The target is the copper chaperone PCu(A)C from an Acetobacteraceae bacterium.

Target sequence: MRWAAAGFLAASVAAVPAAAEGAIDVSRAWTPAVGQARVDAPIYMTVTNHGDAPDSLVRVRCPADLADATEKHATDRGEGGTAMREVKSLAVPAGGTVTLAPDGSHLMLLNVREPLREGQTFRCSLVFQKAGTIPVEVRVAPGGAKEAP

Starting antibody Fv, heavy chain then light chain, each numbered sequentially from its first residue: VH: EVQLQESGPSLVKPSQTLSLTCSVTGDSVTRGEKSWIRKFPGNKLEYMGYIDHNGDTYYHPSLKSRISITRDTSKNQYYLQLNSVTTEDTATYYCASGGVLVWGAGTTVTVSS VL: DIVLTQSPATLSVTPGDSVSLSCRASQSVYTFLHWYQQKSHESPRLLIKYAGTLVSGIPSRFSGSGSGTDFTLSINSVETEDFGMYFCQQVLPEFATFGGGTKLEIK

The two are predicted to dock like this:
């Protein structure tokens, strides 16, 4: 109805393209310390979609000198226990919050190059299908931590 | 120490396919992202695309219809194919690892009849 | 695409001078910005990663600063080996983009 008043067919196209800044908020990004190189390390965080359209995390890029790669993992629970698998995307519903946590879906640094020491921080880029690229500062928590520092 | 070396033809005719090889030593070709970048006459740099640790490829939209990046892990090499070249594809081509933290020496390719 | 604008295009100096090179981004790239040096007939060499982190093996006369949209590469007391091209690169979005370069040349 609003589009018809202005006479634009493009009124629906005025919906923000992939540059809807502020729709996705990422907070409390962390990883537990690891005492040795050449192990995998998880990354946990809270992702909130303030927008009215669903979005998906489609790629994670962390510093190339930190680890060999970064993957997105879903955690499946079944009668055989808990299993992790790599996924192509992690959905974030419109108006929803997704918590990446030790017993749930998470990101994984593969084969870290050096130990990750408590108090260290590093930056990764999260690429969302609609919101685009969002930087995230990841904080290294105490070893064995189960929650954000 | 990671080293990258480009190889391939220095002259390609218009409408042909440009094929280049990057040989990686000192690290696995599957470590991190492996990229192709080119530098045009006049010093303009263009990031063409990359292949990730899983072998998935990502191409700059301006090249997506013409570019292919592949790899051979047994040879520790990755490759560029650029189809249907024109004189505007004349450039120095670089392979790069870790995003763009480490660059090869570059190979100059001229597209001319 | 994020546009990086480098200035000046050419900077003519005498060895021993201290200089600053500017890189400005069309939108915030936070600290996801690298600086490269490229001498004639050589590959680019990474100098500064993530706006301000000096790469191992690069002389301490090089430094980087800035965040968001405005970035500076500084060279204290330019040496004759420093002449050449300098490029900034943003690494925030999926495909890196490069500045047009600044040529540092002897006066």
């Amino acid at each position: 109805m609003r589009w018809a008043a202005a006479g634009f067919l493009a009124a629906s196209v005025a919906a923000v393209p992939a540059a809807a800044e502020g729709a996705i908020d990422v907070s409390r990004a962390w990883t537990p310390a690891v005492g040795q190189a050449r192990v995998d390390a998880p990354i946990y965080m809270t992702v909130t979609n303030h927008g009215d359209a669903p979005d998906s995390l489609v790629r994670v890029r962390c510093p190339a000198d930190l680890a060999d790669a970064t993957e997105k993992h879903a955690t499946d629970r079944g009668e055989g226990g808990t299993a992790m698998r790599e996924v192509k995307s992690l959905a974030v519903p419109a108006g929803g919050t997704v918590t990446l946590a030790p017993d749930g879906s998470h990101l994984m640094l593969l084969n870290v190059r050096e130990p990750l020491r408590e108090g260290q921080t590093f930056r990764c880029s999260l690429v969302f299908q609609k919101a685009g690229t969002i930087p995230v500062e990841v904080r290294v928590a105490p070893g064995g931590a189960k929650e954000a520092p | 120490e990671v080293q990258l070396q480009e190889s391939g033809p220095s002259l390609v005719k218009p409408s042909q396919t440009l094929s280049l090889t990057c040989s990686v030593t000192g690290d696995s070709v599957t470590r991190g992202e492996k990229s192709w970048i080119r530098k045009f006459p006049g010093n303009k740099l263009e990031y063409m695309g990359y292949i990730d640790h899983n072998g998935d490829t990502y191409y700059h939209p301006s090249l997506k219809s013409r570019i292919s990046i592949t790899r051979d892990t047994s040879k520790n090499q990755y490759y560029l194919q650029l189809n249907s070249v024109t004189t505007e594809d004349t450039a120095t081509y670089y392979c790069a690892s870790g995003g763009v933290l480490v660059w090869g020496a570059g190979t100059t390719v001229t597209v001319s009849s | 695409d994020i546009v990086l604008t480098q200035s000046p295009a050419t900077l003519s100096v005498t060895p021993g001078d201290s200089v600053s090179l500017s890189c400005r981004a069309s939108q915030s790239v936070y600290t996801f910005l690298h600086w490269y040096q490229q001498k004639s007939h050589e590959s680019p060499r990474l100098l500064i990663k993530y706006a301000g982190t000096l790469v191992s093996g690069i002389p301490s006369r090089f430094s980087g600063s800035g965040s968001g949209t405005d970035f500076t590469l500084s060279i204290n007391s330019v040496e004759t080996e420093d002449f050449g091209m300098y490029f900034c690169q943003q690494v925030l979005p999926e495909f890196a983009t490069f500045g047009g370069g600044t040529k540092l040349e002897i006066k």

Every structure and every binding outcome described here is the output of a structure prediction model, not a laboratory measurement.

The first variant combines heavy-chain R31K, in CDR-H1, with light-chain T31D in CDR-L1 and E94D in CDR-L3. The short version for R31K/T31D/E94D: likely better binding, by a plain margin. In the starting design, heavy-chain R31 pairs with target D68 but also lies near the like-charged target R113; K31 keeps the D68 salt bridge without that clash. Light-chain T31 hardly meets target R123, whereas D31 forms a salt bridge with it. Light-chain E94 bridges target R59, and the shorter D94 bridges both R59 and R61. Better charge pairing probably contributes, although the three replacements cannot be separated. This variant becomes the incumbent.

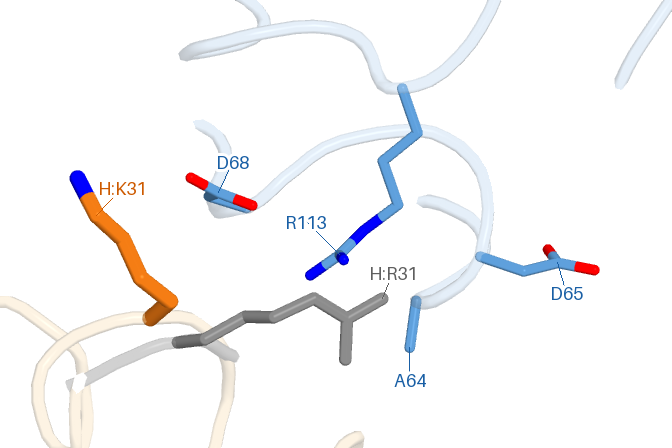
Close-up of heavy-chain R31K beside target A64, D65, D68 and R113, with the old side chain in gray, the new one in orange and the target's residues in blue. Throughout, dashed lines are the polar contacts of just the one model drawn; the description keeps to bonds found in a majority of the models.

The next variant makes three heavy-chain replacements: K31R and G32Y in CDR-H1, and Y58F in CDR-H2. Under K31R/G32Y/Y58F, the predicted affinity of this binder moves downward. R31 retains the salt bridge with target D68 but again sits close to positive charge, at target R38 and R113. G32 offers a backbone-to-backbone hydrogen bond to D68; Y32 replaces it with contacts to target A64, D68 and R113, including a hydrogen bond to R113. F58 still rests against target R59, as Y58 does. Elsewhere, heavy-chain D27 loses its salt bridge with R113. Crowded positive charge around position 31 may be part of the cost. The incumbent stands.

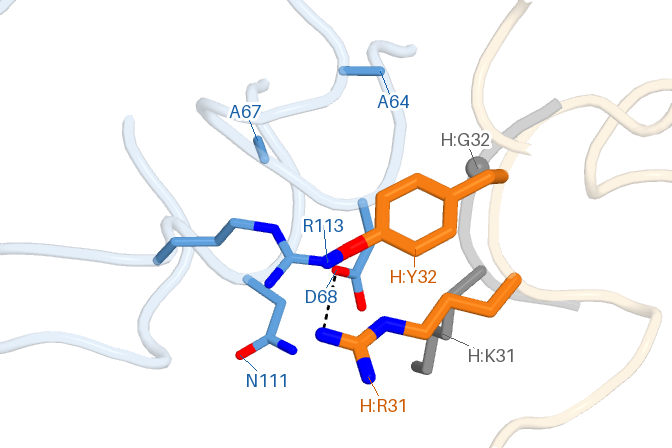
Close-up of heavy-chain K31R/G32Y beside target A64, A67, D68, N111 and R113.

Another heavy-chain variant pairs K31N in CDR-H1 with H53R and Y58W in CDR-H2. The K31N/H53R/Y58W change seems to hurt predicted binding badly. N31 still touches target D68 but has no charge with which to keep the salt bridge. H53 contacts target A69 and E71 and hydrogen-bonds to E71; R53 gains a salt bridge with E71 and contact with target L110, but loses A69. W58 remains against target R59. Two more salt bridges disappear, from heavy-chain D27 to target R113 and from light-chain D94 to target R61. The missing positive charge opposite D68 is a likely contributor. The incumbent is retained.

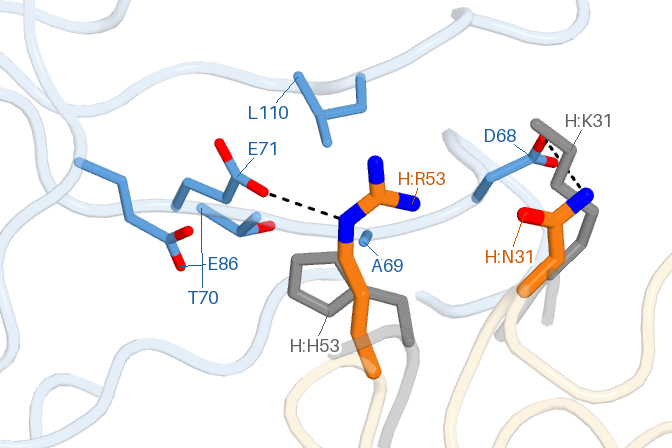
Close-up of heavy-chain K31N/H53R beside target D68, A69, T70, E71, E86 and L110.

Four replacements come next: heavy-chain D27G in CDR-H1 and G98T in CDR-H3, with light-chain Y50F in CDR-L2 and L92I in CDR-L3. In the event of D27G/G98T/Y50F/L92I, affinity for the target will probably decrease. D27 forms a salt bridge with target R113, and G27 makes no lasting contact. T98 grazes target A64 much as G98 does, F50 meets target P63 more fully than Y50, and I92 stays against target T133. The salt bridges from heavy-chain K31 to target D68 and from light-chain D94 to target R61 are also lost. Removing the negative charge opposite R113 plausibly matters, but the fall belongs to the whole set. The incumbent is unchanged.

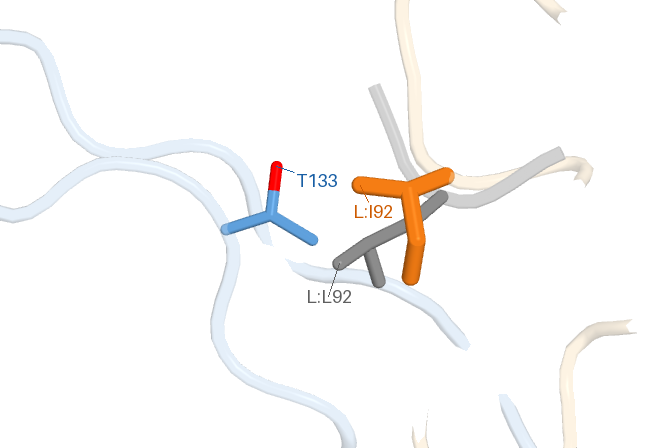
Close-up of light-chain L92I beside target T133.

The following variant joins heavy-chain G32Y in CDR-H1 and H53Y in CDR-H2 to light-chain D31Q in CDR-L1 and D94P in CDR-L3. The G32Y/H53Y/D31Q/D94P variant is set against the incumbent, and its predicted binding to the target is found to be far inferior. Its placement on the target is too uncertain for new contacts to be read. In the incumbent, G32 bonds through its backbone to target D68, H53 hydrogen-bonds to target E71, and the two light-chain aspartates form salt bridges with target R123, R59 and R61. Losing both acids opposite these arginines may be costly. The incumbent goes forward.

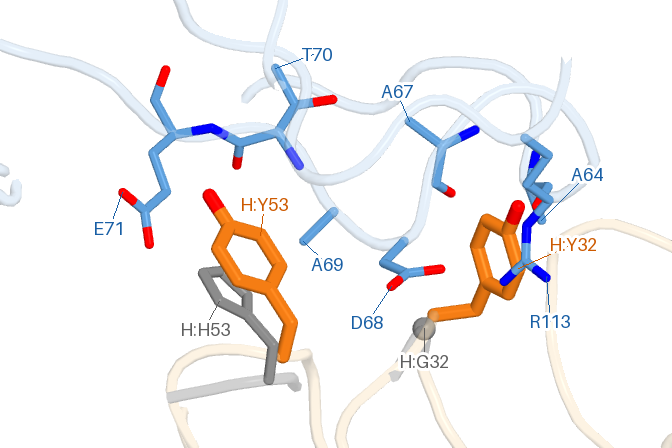
Close-up of heavy-chain G32Y/H53Y, laid onto the earlier design's pose, beside target A64, A67, D68, A69, T70, E71 and R113.

A further variant brings heavy-chain K34W in CDR-H1 and Y58L in CDR-H2 together with light-chain Y30H in CDR-L1 and V55N in CDR-L2. In silico, K34W/Y58L/Y30H/V55N should raise affinity for the target, again by a plain margin. Neither position 34 nor position 55 has a steady target contact before or after. L58 keeps the contact with target R59, and H30 keeps the one with target P135. Light-chain D94 gains contact with target V127, while heavy-chain Y50 loses a hydrogen bond to R59. These small exchanges do not explain the gain, and no single replacement can claim it. All four are carried forward in the new incumbent.

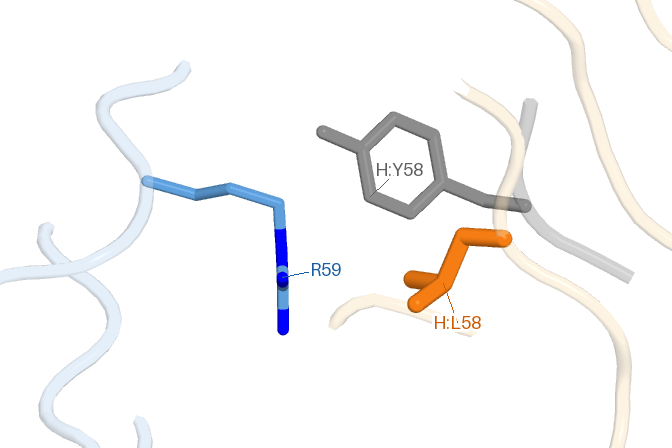
Close-up of heavy-chain Y58L beside target R59.

The next set is heavy-chain G32Y in CDR-H1 and N54S in CDR-H2, plus light-chain F32A in CDR-L1 and Y50N in CDR-L2. The short version for G32Y/N54S/F32A/Y50N: likely much worse binding. Y32 keeps the backbone bond to target D68 and adds contacts with D68 and R113, but S54 loses N54's hydrogen bond to target E86. Light-chain F32 touches target R123, C124, S125 and P135; A32 reaches only T133. N50 gives up Y50's contacts with target P63 and R123. The binder also settles differently, and heavy-chain L58 and L101 lose their contacts with target R59 and A64. Loss of two light-chain aromatic rings may well weaken the interface. The incumbent remains in place.

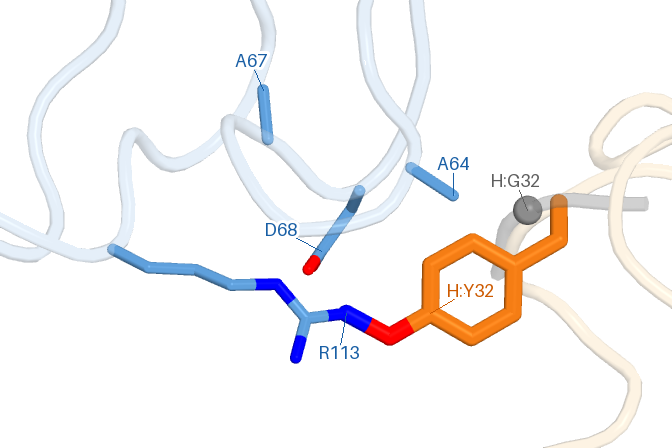
Close-up of heavy-chain G32Y beside target A64, A67, D68 and R113.

Attention then falls on heavy-chain G99N/L101F in CDR-H3, with light-chain D31Q in CDR-L1 and L92G in CDR-L3. Under G99N/L101F/D31Q/L92G, the predicted affinity of this binder moves sharply downward. N99 gains contact with target R113, and F101 exchanges L101's contact with target A64 for one with D65. Q31 hydrogen-bonds to target R123 where D31 forms a salt bridge. L92 rests on target T133 and P135, but G92 merely grazes R61. Light-chain D94 also loses its salt bridge with R59 and its contact with V127. Glycine has no side chain to fill leucine's place, a probable part of the loss. The incumbent is kept.

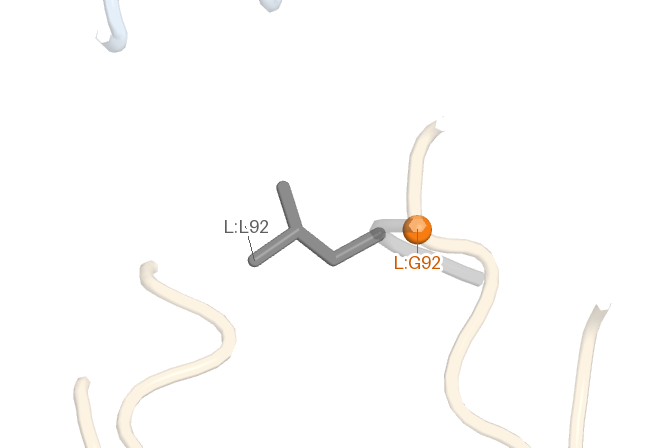
Close-up of light-chain L92G, with the old binder laid onto the new pose and no target residue near enough to be drawn.

A single replacement follows: light-chain A96W, at the end of CDR-L3. The A96W change seems to hurt predicted binding severely. A96 has no steady contact with the target, and W96 adds only a marginal one with target R61. Because nothing else changes, the predicted loss belongs to this replacement. The recorded contacts do not account for its size; the much larger side chain may disturb its surroundings. The incumbent still leads.

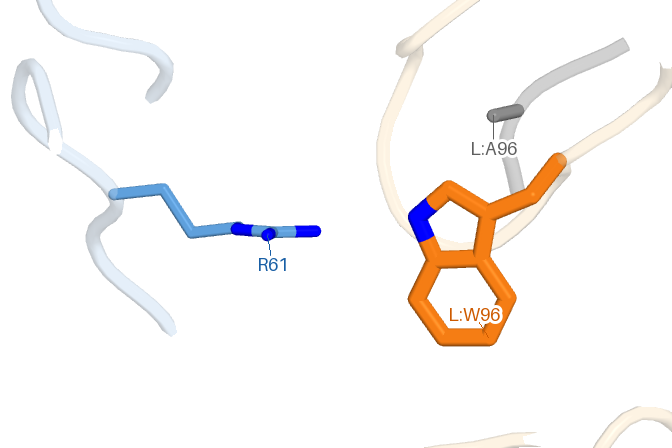
Close-up of light-chain A96W beside target R61.

Four heavy-chain replacements are then combined: Y50K, H53R and L58R in CDR-H2, and G99F in CDR-H3. In the event of Y50K/H53R/L58R/G99F, affinity for the target will probably decrease by a large amount. The binder cannot be placed with confidence, so its new contacts remain unknown. In the incumbent, Y50 lies beside target R59 and R61, H53 hydrogen-bonds to target E71, L58 rests on R59, and G99 lightly meets A64. New positive charges at 50 and 58, near those target arginines, offer a likely source of repulsion. The incumbent is not displaced.

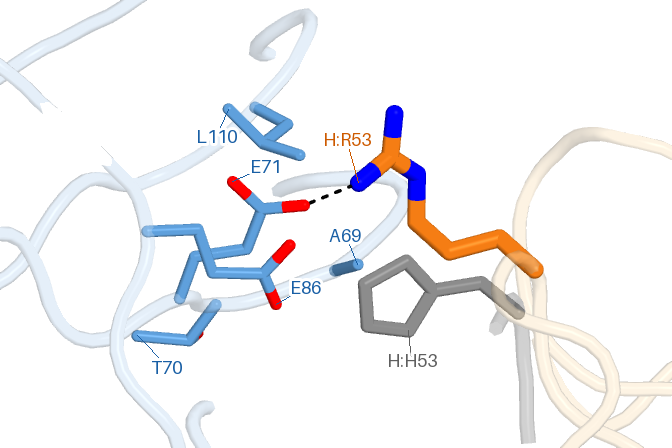
Close-up of heavy-chain H53R beside target A69, T70, E71, E86 and L110.

Another single replacement is heavy-chain G98P, in CDR-H3. The G98P variant is set against the incumbent, and its predicted binding to the target is found to be plainly superior. P98 grazes target A64 no more than G98 does, while heavy-chain E33 gains contact with target R61 alongside its salt bridge. The credit is isolated here, though the cause is not: proline is more rigid than glycine and may steady the loop. P98 enters the incumbent.

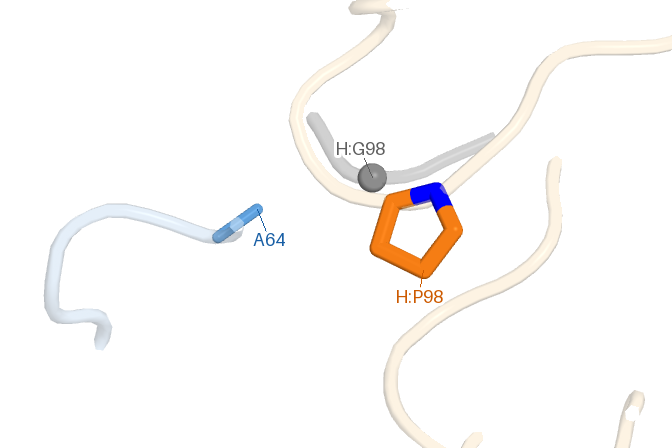
Close-up of heavy-chain G98P beside target A64.

The next variant restores glycine with heavy-chain P98G in CDR-H3 and adds light-chain P93F/D94E in CDR-L3. In silico, P98G/P93F/D94E should not appreciably alter affinity for the target. F93 meets target T133 more fully than P93 does. E94 keeps D94's salt bridges with target R59 and R61 but loses contact with V127. With G98 back, heavy-chain E33 and Y50 no longer rest against R61, and light-chain F32 loses contact with target S125. These gains and losses may offset one another. The incumbent is left as it is.

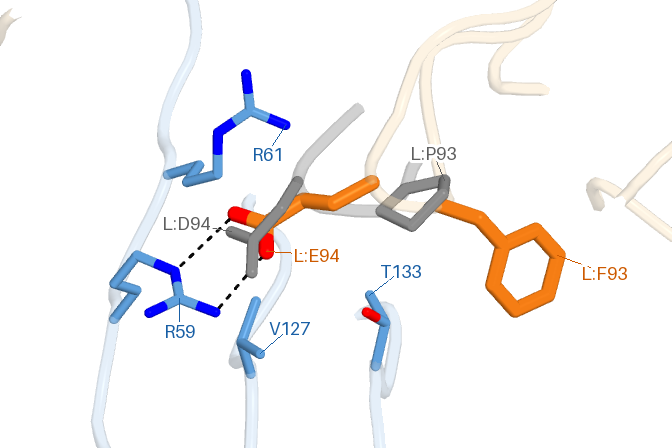
Close-up of light-chain P93F/D94E beside target R59, R61, V127 and T133.

The following variant carries heavy-chain E33L in CDR-H1, D56E in CDR-H2 and G99R in CDR-H3, with light-chain L92P in CDR-L3. The short version for E33L/D56E/G99R/L92P: likely far worse binding. Once more, the placement is too uncertain to show what the new residues touch. In the incumbent, E33 forms a salt bridge with target R61 and D56 one with target K88; L92 contacts T133 and P135 and has a backbone hydrogen bond to S125. Leucine at 33 cannot replace the negative charge facing R61, a probable weakness. The incumbent holds.

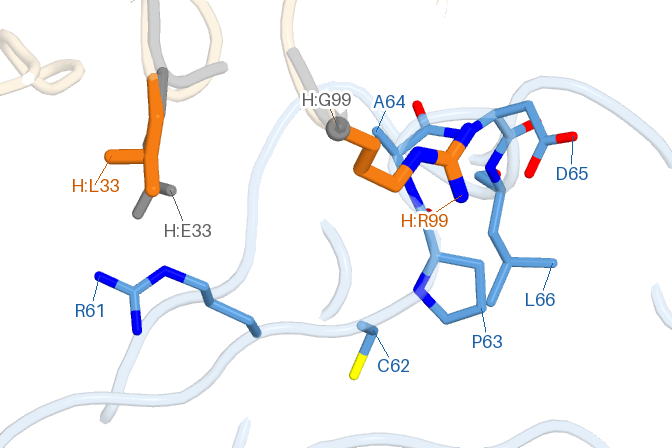
Close-up of heavy-chain E33L/G99R, laid onto the earlier design's pose, beside target R61, C62, P63, A64, D65 and L66.

Heavy-chain N54H in CDR-H2 is next joined by light-chain N55A in CDR-L2 and P93F/D94E in CDR-L3. Under N54H/N55A/P93F/D94E, the predicted affinity of this binder does not move appreciably. H54 keeps N54's hydrogen bond to target E86 and adds another to E71. Position 55 remains without a steady target contact. F93 again gains contact with target T133, and E94 retains both arginine salt bridges while losing V127. The extra contacts bring no predicted advantage, perhaps because losses elsewhere balance them. The incumbent is retained.

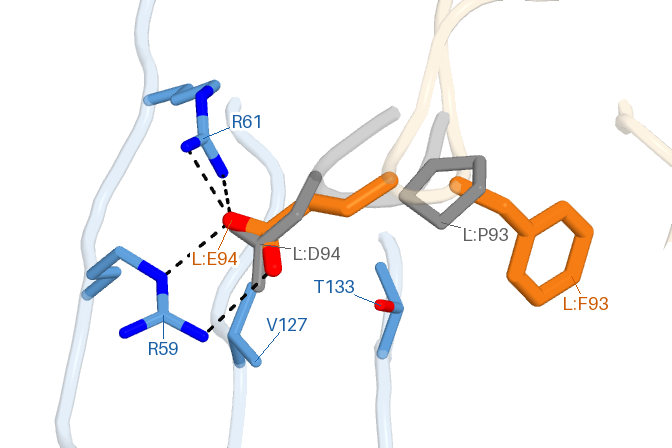
Close-up of light-chain P93F/D94E beside target R59, R61, V127 and T133.

A further set comprises heavy-chain Y50R in CDR-H2 and G99F/L101F in CDR-H3, with light-chain P93Y in CDR-L3. The Y50R/G99F/L101F/P93Y change seems to hurt predicted binding. Y50 contacts and hydrogen-bonds to target R61; R50 only skims R59. F99 gains target A64, D68 and R113, and Y93 gains T133, but F101 loses L101's contact with A64. Light-chain D94 also loses contact with R59 and V127. Arginine at 50 puts like charge near target arginines, which may outweigh the added aromatic contacts. The incumbent stays.

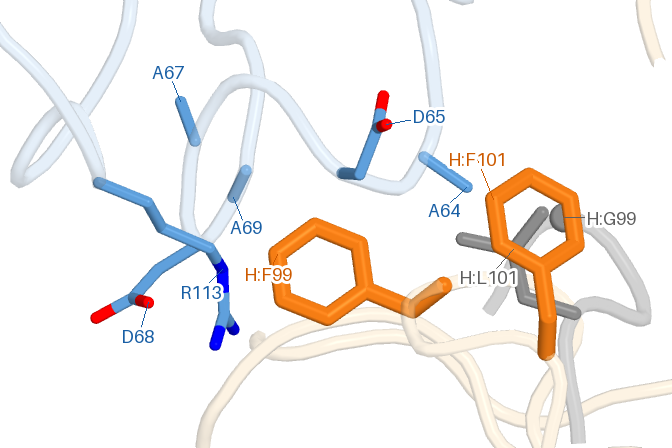
Close-up of heavy-chain G99F/L101F, with the old binder laid onto the new pose, beside target A64, D65, A67, D68, A69 and R113.

Finally, heavy-chain G32N in CDR-H1 and Y50N/D56W in CDR-H2 are combined with light-chain F32W in CDR-L1. In the event of G32N/Y50N/D56W/F32W, affinity for the target will probably decrease. N32 keeps the backbone bond to target D68, and its side chain adds hydrogen bonds to the backbone of A64, A67, D68 and A69. N50, however, loses Y50's hydrogen bond to R61; W56 touches target K88 without D56's salt bridge; and light-chain W32 loses target P135. The missing negative charge opposite K88 is one plausible cost. The incumbent is unchanged.

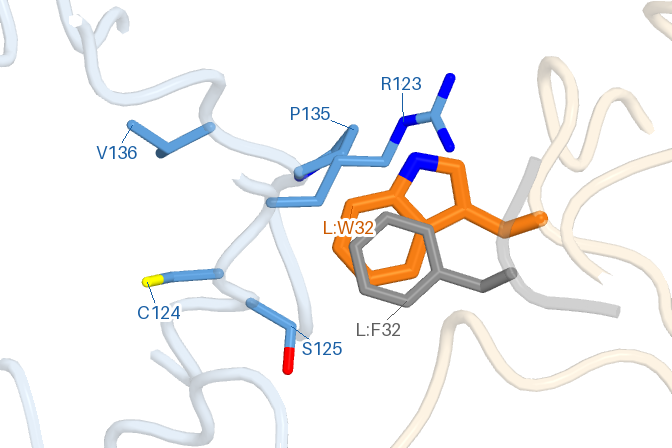
Close-up of light-chain F32W beside target R123, C124, S125, P135 and V136.

The overall best design is therefore the G98P variant, which also carries heavy-chain R31K/K34W/Y58L and light-chain Y30H/T31D/V55N/E94D. Its binding is predicted to be far better than that of the starting antibody.

Final design, heavy chain then light chain: VH: EVQLQESGPSLVKPSQTLSLTCSVTGDSVTKGEWSWIRKFPGNKLEYMGYIDHNGDTLYHPSLKSRISITRDTSKNQYYLQLNSVTTEDTATYYCASPGVLVWGAGTTVTVSS VL: DIVLTQSPATLSVTPGDSVSLSCRASQSVHDFLHWYQQKSHESPRLLIKYAGTLNSGIPSRFSGSGSGTDFTLSINSVETEDFGMYFCQQVLPDFATFGGGTKLEIK

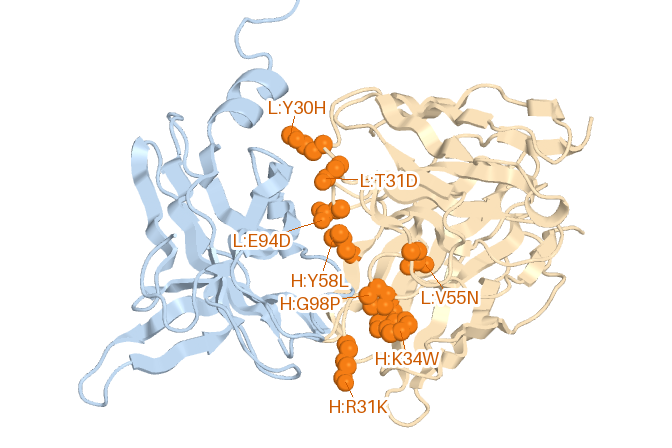
The whole final complex, with the target in pale blue, the binder in pale orange and the side chains that differ from the start shown as orange spheres.

Above all, the predictions favor a binder that answers this target's charges. Acids suit heavy-chain positions 27, 33 and 56, facing target R113, R61 and K88, and light-chain positions 31 and 94, facing R123 and the R59/R61 pair. At light-chain 94, aspartate and glutamate both remain viable. Lysine suits heavy-chain 31, opposite D68. Extra positive charge at heavy-chain 50 or 58 is best avoided.

Between these charges, the predictions favor tyrosine at heavy-chain 50, leucine at heavy-chain 58 and 101, and phenylalanine and leucine at light-chain 32 and 92. Light-chain 93 tolerates phenylalanine without clear benefit. Polar side chains suit heavy-chain 53 and 54: histidine is the safest choice at 53, while asparagine or histidine serves at 54. Glycine remains the cautious choice at heavy-chain 32 and 99, since larger residues there appear only in weaker variants, even when they add contacts. Most of these preferences come from combined replacements and so remain tentative. The two isolated results are clearer: proline is favored at heavy-chain 98, and tryptophan should be avoided at light-chain 96.